Editing a minibinder against an actinomycete pyridoxamine 5'-phosphate oxidase N-terminal domain-containing protein

The starting design was an 80-residue minibinder that met its target, a pyridoxamine 5'-phosphate oxidase N-terminal domain-containing protein from Actinomycetes, mainly through two helices. All structures and binding outcomes here were computed, and none was measured.

Target sequence: MKTFDEGAARAFLAEPHVGVLAVAADGGPPAATPLWYVAEDDGTVWLVTSPTTRKARLLPGSGAATLVVHTVSPRTRFVSVDLELTDRSPATAQESRAIASRYLSGDALEGYLQFAQDHLGEEERFTFTPTRYRFADLTM

Starting binder: RKFRLSFTSDDEIDQDELQLIVQEVDRFNQRRARSPDELIELYEEVIQQMEEQGFPPGLVEMFKALLESTRRVARRRRRR

Predicted complex (target, then binder):
């Protein structure tokens, strides 16, 4: 019988999968959004988004979120991570590049970064500390 | 095969959802080809499909801006 392995959960999060961030709302459905994220070696999770998004408007009041990452290839793995919001700051160009580089490469990366600089308003970095992991790796 | 997309919403798409579309176009391009001209052609095809299918205008305009930024980057690299 498998026991919980936080190291495996963190290694899975470090892979550049798309995650779903769920943020509770005060009345009504939560914000639940697929998005890019970064999971650092020290466990810190962060993301960059526009302050006008529903998730960004809800996060200060909620102070918490859940990130779910699920893949089915080459095998089924999923993680659910409860997160405590620990910082909110303007995103730097270096941070925007760091997160986009996990998911894009080459001209798509550079074109996107140029577009973001020219057309997206001031983006914000939201930083979280994990408080609980739930992880499964379903070997064939 | 050709890249195909479909989208329906009674609301505007946000930039996080744009990012996912860009990621999928990049992944498709990497499997097929790796030239700047081919990526640009894929973005043009994406925009054409968006217009034909009546995607939210805000998303279409953001993708057009992305295309123009990508063209600028590609032109700068060719001058080197």
């Amino acid at each position: 019988m498998k026991t919980f392995d936080e190291g495996a959960a963190r290694a899975f999060l470090a892979e550049p999968h798309v995650g779903v961030l769920a943020v509770a709302a005060d009345g009504g459905p939560p914000a639940a959004t697929p998005l890019w994220y970064v999971a650092e070696d020290d466990g810190t999770v962060w993301l960059v988004t526009s302050p006008t998004t529903r998730k960004a408007r809800l996060l200060p009041g909620s102070g918490a979120a859940t990130l779910v990452v699920h893949t089915v290839s080459p095998r089924t793995r999923f993680v659910s991570v409860d997160l405590e919001l620990t910082d909110r700051s303007p995103a730097t160009a270096q941070e925007s590049r760091a997160i986009a580089s996990r998911y894009l490469s080459g001209d798509a990366l550079e074109g996107y970064l140029q577009f973001a600089q020219d057309h997206l308003g001031e983006e914000e970095r939201f930083t979280f500390t994990p408080t609980r992991y739930r992880f499964a790796d379903l070997t064939m | 095969r050709k890249f195909r997309l479909s989208f329906t919403s009674d609301d505007e798409i946000d930039q996080d959802e744009l990012q996912l579309i860009v990621q999928e176009v990049d992944r498709f391009n990497q499997r097929r080809a790796r030239s700047p001209d081919e990526l640009i052609e894929l973005y043009e095809e994406v925009i054409q499909q968006m217009e034909e299918q009546g995607f939210p205008p805000g998303l279409v305009e953001m993708f057009k801006a992305l295309l123009e930024s990508t063209r600028r980057v590609a032109r700068r690299r060719r001058r080197r």

Binder helix 1 lay across the target's P34, L35 and W36, reaching from K55 and E123 at one end to L104 and S105 at the other. Helix 3 ran alongside the target helix bearing Y112 and F115, while helix 2 touched target D107 and A108. Each round edited the parent sequence, meaning the best binder up to that point.

Round 1 combined L66V and S69N in helix 3. L66 had rested against target Y112 and F115, and S69 against Q114 and F115. Predicted affinity declined from the parent sequence. V66 now met target A108 and G111, while N69 touched E110 and hydrogen-bonded to the D107 backbone. The helix appeared to have shifted, taking both positions off the aromatic patch.

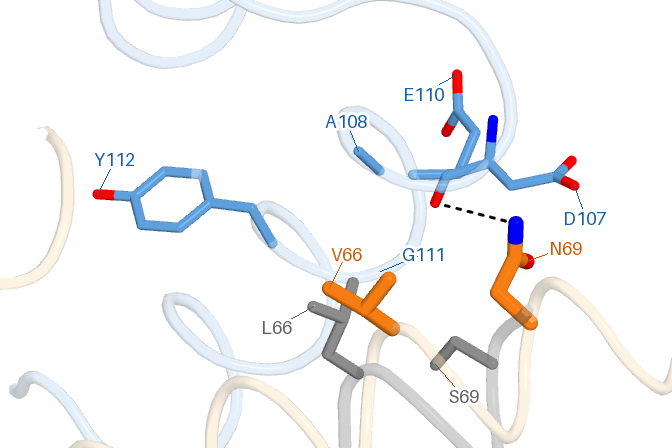
L66V and S69N near target D107, A108, G111 and Y112, with the old binder laid onto the new pose, old side chains gray, new ones orange and target residues blue. Only one of the repeated predictions is pictured each time, with dashes for its possible hydrogen bonds; the description keeps to bonds found in a majority of the models.

Round 2 made Q15R and L18F in helix 1. Q15 had touched target S50 and L120 and hydrogen-bonded to E123, and L18 had leaned on F115. For this variant, predicted affinity improved greatly, and it became the parent sequence. R15 formed a salt bridge with target E123, hydrogen-bonded to S50 and Y112, and lay against T49, T53 and L120. F18 stayed on F115. A long cation beside an acid and an aromatic ring beside another are both plausible gains, but their shares were not separated.

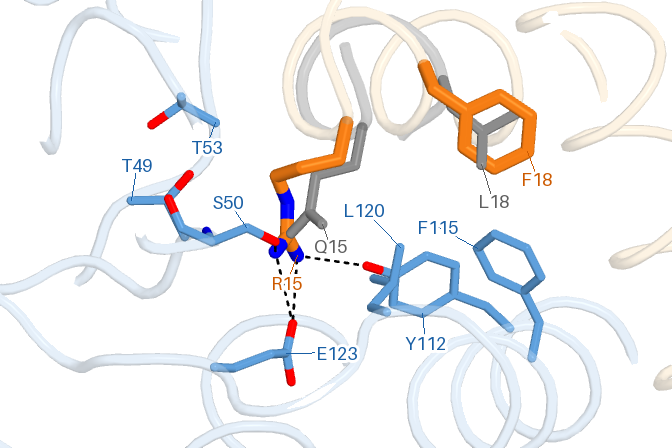
Q15R and L18F with target T49, S50, Y112, F115 and E123.

Round 3 paired Q19H with M62I. Q19 had sat against target W36 and Y112, hydrogen-bonding to the tyrosine, and M62 in helix 3 had touched F115. With these in place, the modelled target was engaged far worse than by the parent sequence. Both new residues kept those contacts, so the contacts did not explain the drop. Branched isoleucine may have fitted less comfortably than flexible methionine.

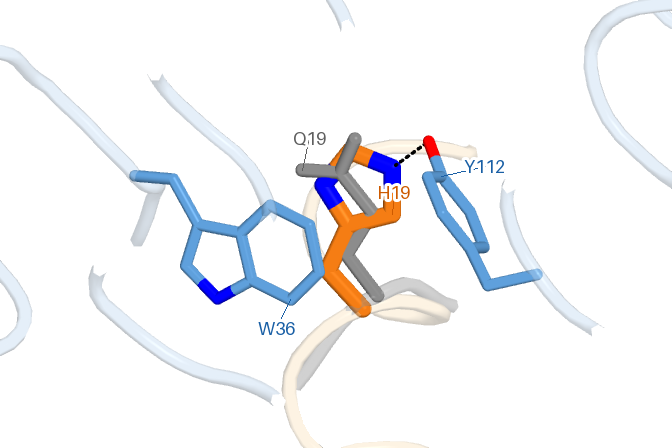
Q19H beside target W36 and Y112.

Round 4 tried S9E, in a loop clear of the target, and Y43F, in helix 2, where the tyrosine had grazed target A108. Binding dropped sharply, per the model. Neither new residue held a contact, and binder R15 lost its hydrogen bond to target S50. That seemed too little to account for the loss, and the cause remained unclear.

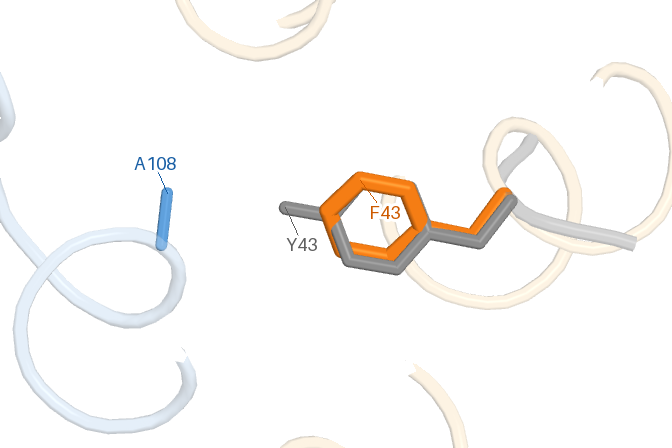
Y43F and target A108.

Round 5 combined S9E, away from the interface, with Q19H, where glutamine had met target W36 and Y112. With these applied, binding was predicted to be reduced. H19 again preserved the glutamine's contacts and E9 made none, while binder R15 let go of target S50 and L120. The added charge might have acted indirectly, but it was never tested alone.

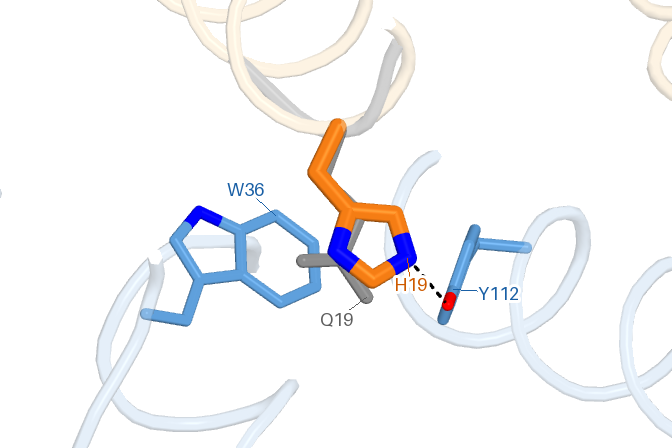
Q19H with target W36 and Y112.

Round 6 made Q23L and F28L in helix 1. Q23 had hydrogen-bonded to target W36 and touched Y103, whereas F28 had no lasting target partner. The affinity estimate fell below that of the parent sequence. L23 kept Y103 but could not hydrogen-bond to W36, and binder R15 and Q30 lost their bonds to target Y112 and S105. Removing the amide was a likely cost, though F28L could also have affected the binder's fold.

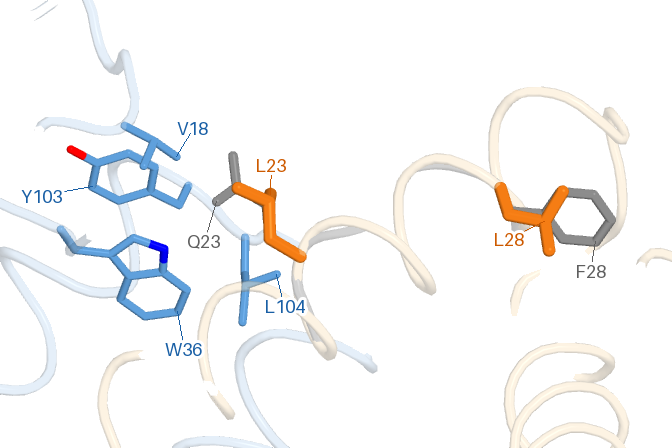
Q23L and F28L with target V18, W36, Y103 and L104.

Round 7 paired L66V with R72E in helix 3. L66 had covered target Y112 and F115, and R72 had formed a salt bridge with D118. The variant's computed affinity declined. V66 reached only F115, E72 made no lasting contact, and binder R15 lost several partners. Shortening the leucine and putting an acid where a cation had paired with aspartate could each have hurt.

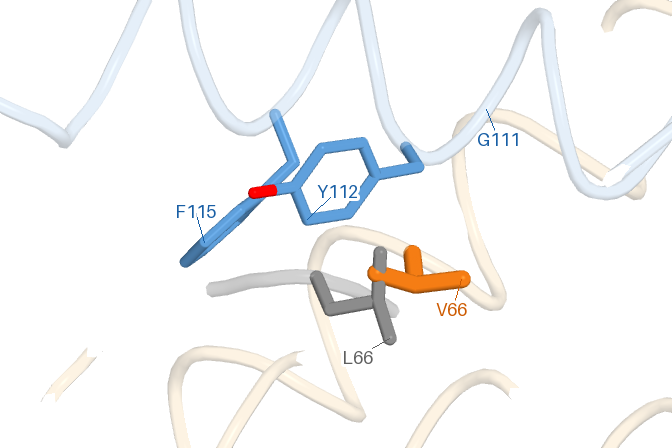
L66V near target G111, Y112 and F115.

Round 8 introduced E17L and D26P in helix 1. E17 had touched target P34, and D26 had lain against L104 and A108. In the model, the target was engaged worse than by the parent sequence. L17 left the interface, P26 only brushed A108, and binder Q30 lost its bond to target S105. Proline lacks the backbone NH that a helix relies on, so it may have distorted this stretch.

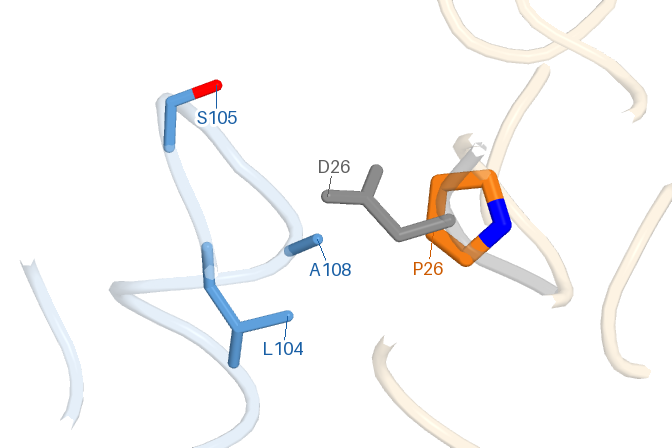
D26P near target L104, S105 and A108.

Round 9 tried D16H and D26V. D16 had touched target L35, hydrogen-bonded to T49 and made a salt bridge with K55, while D26 had met L104 and A108. Predicted binding held steady, and the parent sequence was kept. H16 hydrogen-bonded to both T49 and K55 and lay against T33 and L35, while V26 retained A108. Histidine's polar ring apparently stood in for the carboxylate, unless opposing effects of the edits cancelled.

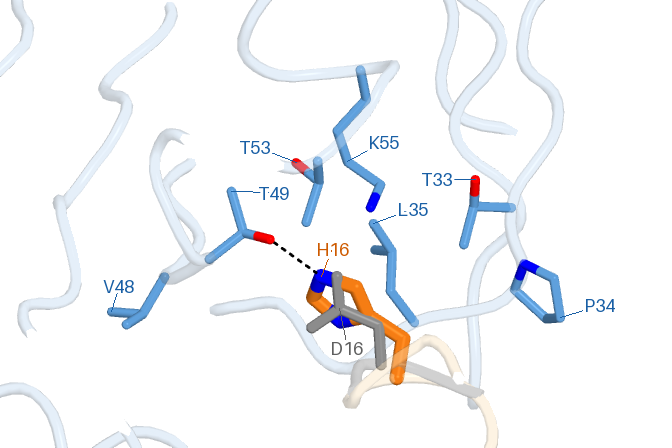
D16H among target T33, L35, T49 and K55.

Round 10 combined Q23L with A65Q. Q23 had bonded to target W36 and touched Y103, and A65 in helix 3 had sat against F115 and H119. Binding was predicted to be greatly reduced. L23 again gave up W36, and binder Q30 again lost target S105. Q65 kept the alanine's partners, but it may have been too bulky for a spot where a methyl group already reached both rings.

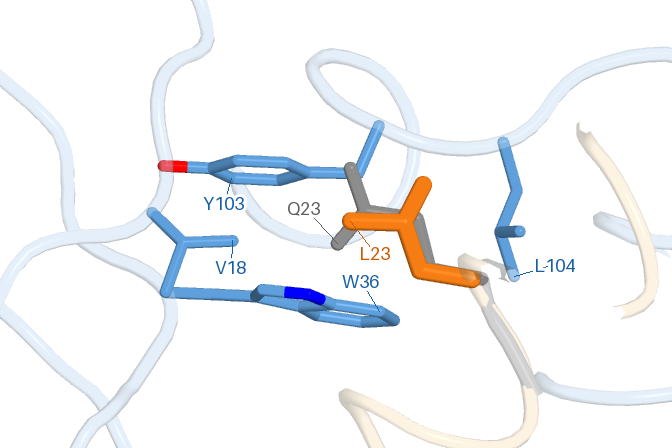
Q23L with target V18, W36, Y103 and L104.

Round 11 made R15E and D16Y, replacing the residues that formed salt bridges with target E123 and K55, respectively. Predicted affinity showed a steep decline from the parent sequence. E15 hydrogen-bonded to target T49 and the S50 backbone, but placed its negative charge near E123. Y16 spread over target T33 through W36 and lost the bonds to T49 and K55. The new surface contact probably could not repay the lost charge pairing and added repulsion.

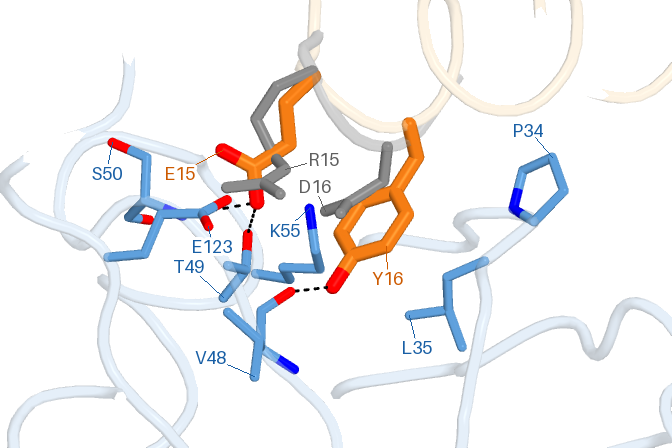
R15E and D16Y near target L35, T49, S50, K55 and E123.

Round 12 paired R15K with D26S. R15 had bridged to target E123 and hydrogen-bonded to S50 and Y112, while D26 had rested on L104 and A108. Modelled affinity was essentially unchanged, so the parent sequence stayed. K15 kept the salt bridge, touched target T49 and L120, and bonded to the V48 backbone. S26 only skimmed its old partners. This suggested that positive charge at 15 mattered more than arginine's particular hydrogen bonds, and that 26 was fairly tolerant.

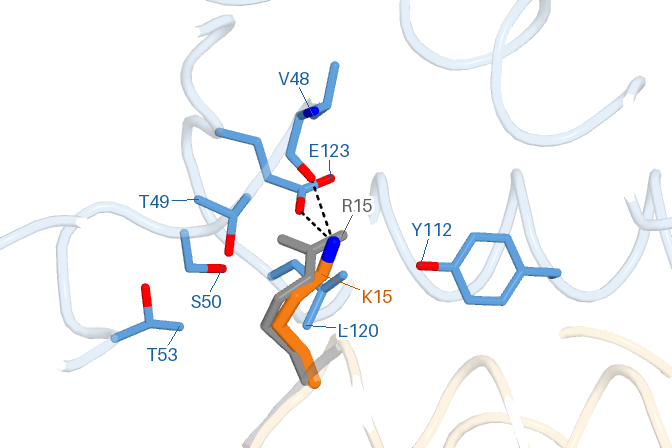
R15K with target V48, T49, L120 and E123.

Round 13 made M62S and L66M. Both original residues had touched target F115, and L66 had also met Y112. The target was predicted to be engaged far worse than by the parent sequence. S62 hardly reached F115, while M66 kept both aromatics and added G111. Binder R15 also lost several partners. Less hydrophobic cover for F115 was one plausible cost, though methionine's fit at 66 could have contributed.

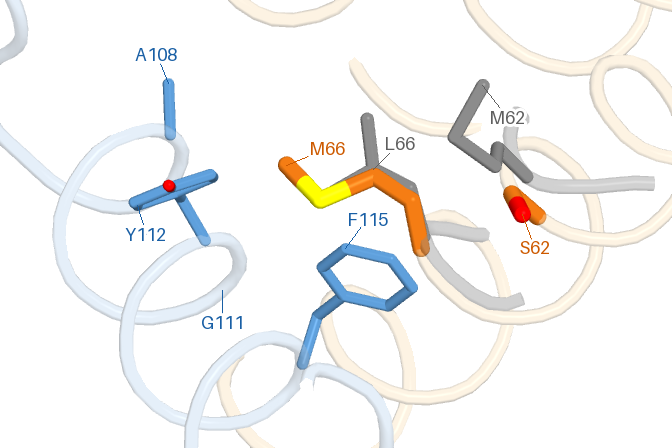
M62S and L66M near target A108, G111, Y112 and F115.

Round 14 tried E17D and A65P, where E17 had touched target P34 and A65 had met F115 and H119. Binding dropped heavily, per the model. The shorter D17 lost P34, while P65 remained against both rings. Proline probably strained helix 3 despite preserving the local contacts.

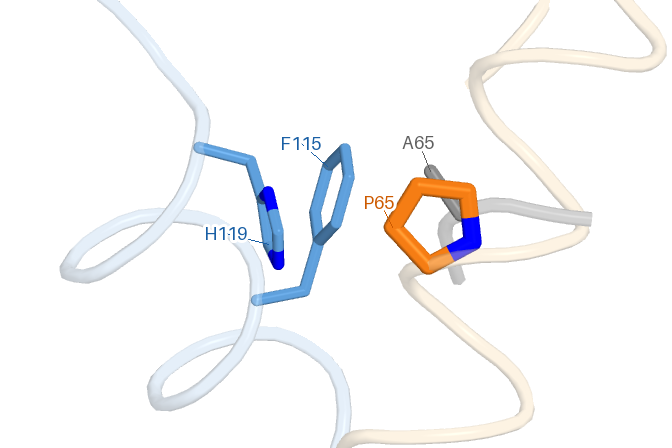
A65P beside target F115 and H119.

Round 15 combined P36S in helix 2 with A65Q. Binder P36 had lain against target D107, and A65 against F115 and H119. Computed binding was much reduced. S36 hydrogen-bonded to D107 through both side chain and backbone, and Q65 kept its neighbors, so the contacts gave no reason for the loss. Every variant replacing A65 had fared badly, hinting at a need for a small, helix-friendly residue, although each carried a second edit.

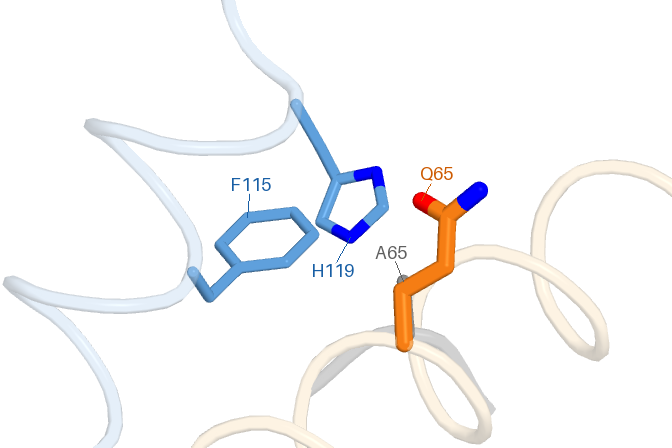
A65Q beside target F115 and H119.

Round 16 made L20I in helix 1 and S69A in helix 3. L20 had rested on target V18 and P34, and S69 on Q114 and F115. The affinity prediction showed no real departure from the parent sequence, which was retained. I20 kept its partners and added target L35, and A69 kept those of the serine. Similar size and hydrophobicity seemed sufficient at 20, and the hydroxyl at 69 looked dispensable.

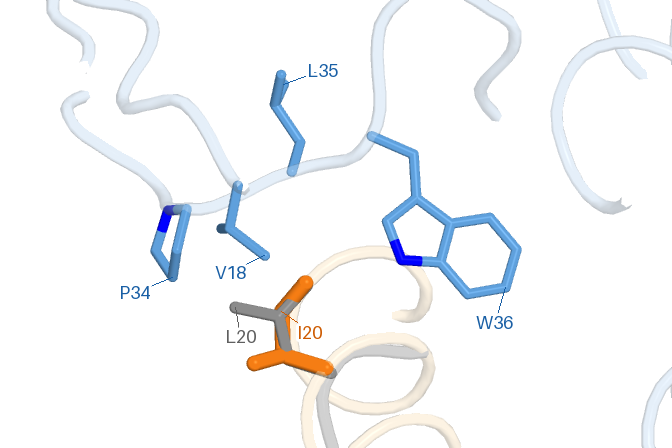
L20I against target V18, P34, L35 and W36.

Round 17 paired Q19L with V73I. Q19 had touched target W36 and hydrogen-bonded to Y112, while V73 in helix 3 had met E110 and Q114. Predicted affinity declined for this variant. L19 stayed against both aromatics without the hydrogen bond, I73 lost Q114, and binder R15 slipped off target S50 and T53. Position 19 may have needed a polar group for the tyrosine, though V73I could have shared the blame.

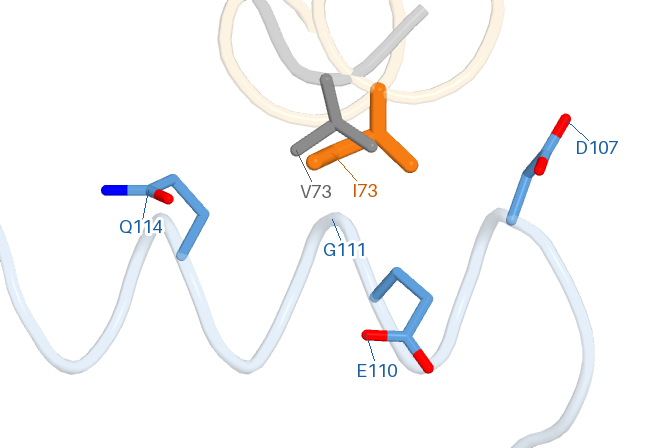
V73I near target D107, E110, G111 and Q114.

Round 18 introduced D16V and Y43D. D16 had engaged target L35, T49 and K55, and Y43 had just reached A108. With these in place, modelled engagement was far worse than for the parent sequence. V16 kept only L35, D43 had no target partner, and binder R15 lost target T49 and S50. Like tyrosine, valine at 16 gave up the polar bonds that histidine had supplied. However, both variants replacing Y43 did badly, so that residue may also have supported the binder's fold.

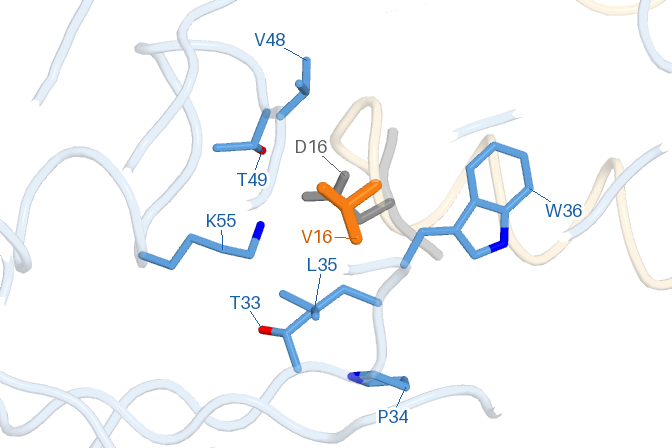
D16V near target L35, T49 and K55.

Round 19 tried Q19H with I47Y. Q19 had sat against target W36 and bonded to Y112, while I47 in helix 2 had been clear of the target. Binding rose, per the model, and this variant became the parent sequence. H19 reproduced the glutamine's contacts and Y47 made none, so the contacts did not explain the gain. Since Q19H had also appeared in two poorer variants, its companion edits seemed to matter. Y47 might have helped from within the binder, but it was not tested alone.

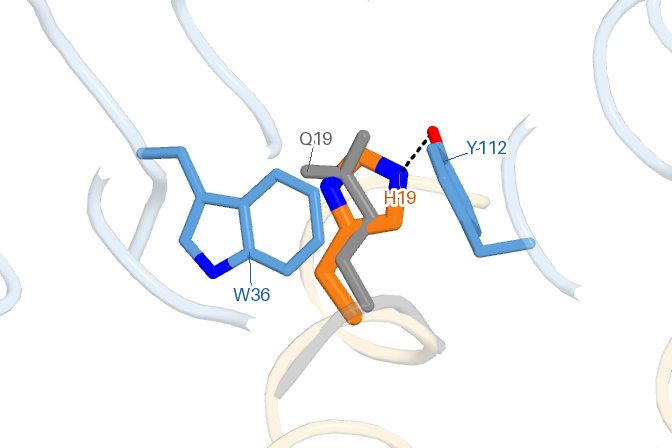
Q19H next to target W36 and Y112.

The best design overall came from round 19 and carried Q15R, L18F, Q19H and I47Y. It was predicted to bind far better than the starting design, with a confidently modelled interface.

Final binder: RKFRLSFTSDDEIDRDEFHLIVQEVDRFNQRRARSPDELIELYEEVYQQMEEQGFPPGLVEMFKALLESTRRVARRRRRR

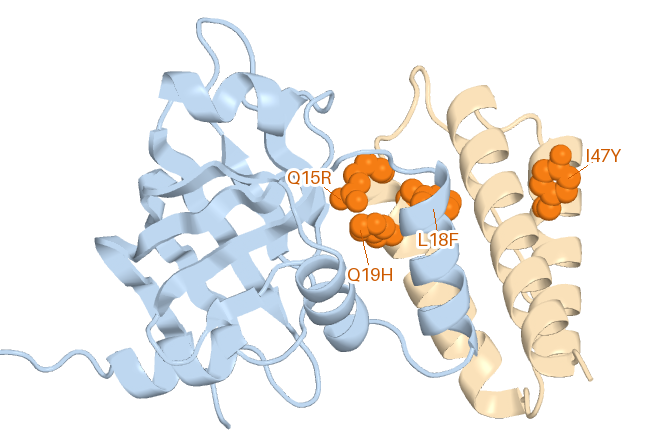
The final complex, with the target pale blue, the binder pale orange and side chains that differ from the start shown as orange spheres.

Because the edits came in pairs, lessons about single positions remained inferences. On helix 1, the predictions favored arginine or lysine at 15 facing target E123, and aspartate or histidine at 16 bonding to T49 and K55. They favored phenylalanine at 18 against target F115, leucine or isoleucine at 20 over V18 and P34, and polar groups among the aromatics: histidine or glutamine at 19 for Y112, and glutamine at 23 for W36. Position 26 appeared to accept aspartate, valine or serine.

On helix 3, the predictions favored keeping M62 and L66 around the target's aromatic patch at Y112 and F115, although M62 made no lasting contact in the final model. They also favored small residues at 65 and 69, and arginine at 72 opposite target D118. They disfavored variants with an acid at 15 or 72, hydrophobic replacements for the hydrogen-bonding residues at 16, 19 or 23, extra bulk at 65, proline within either main helix, or a replacement for Y43.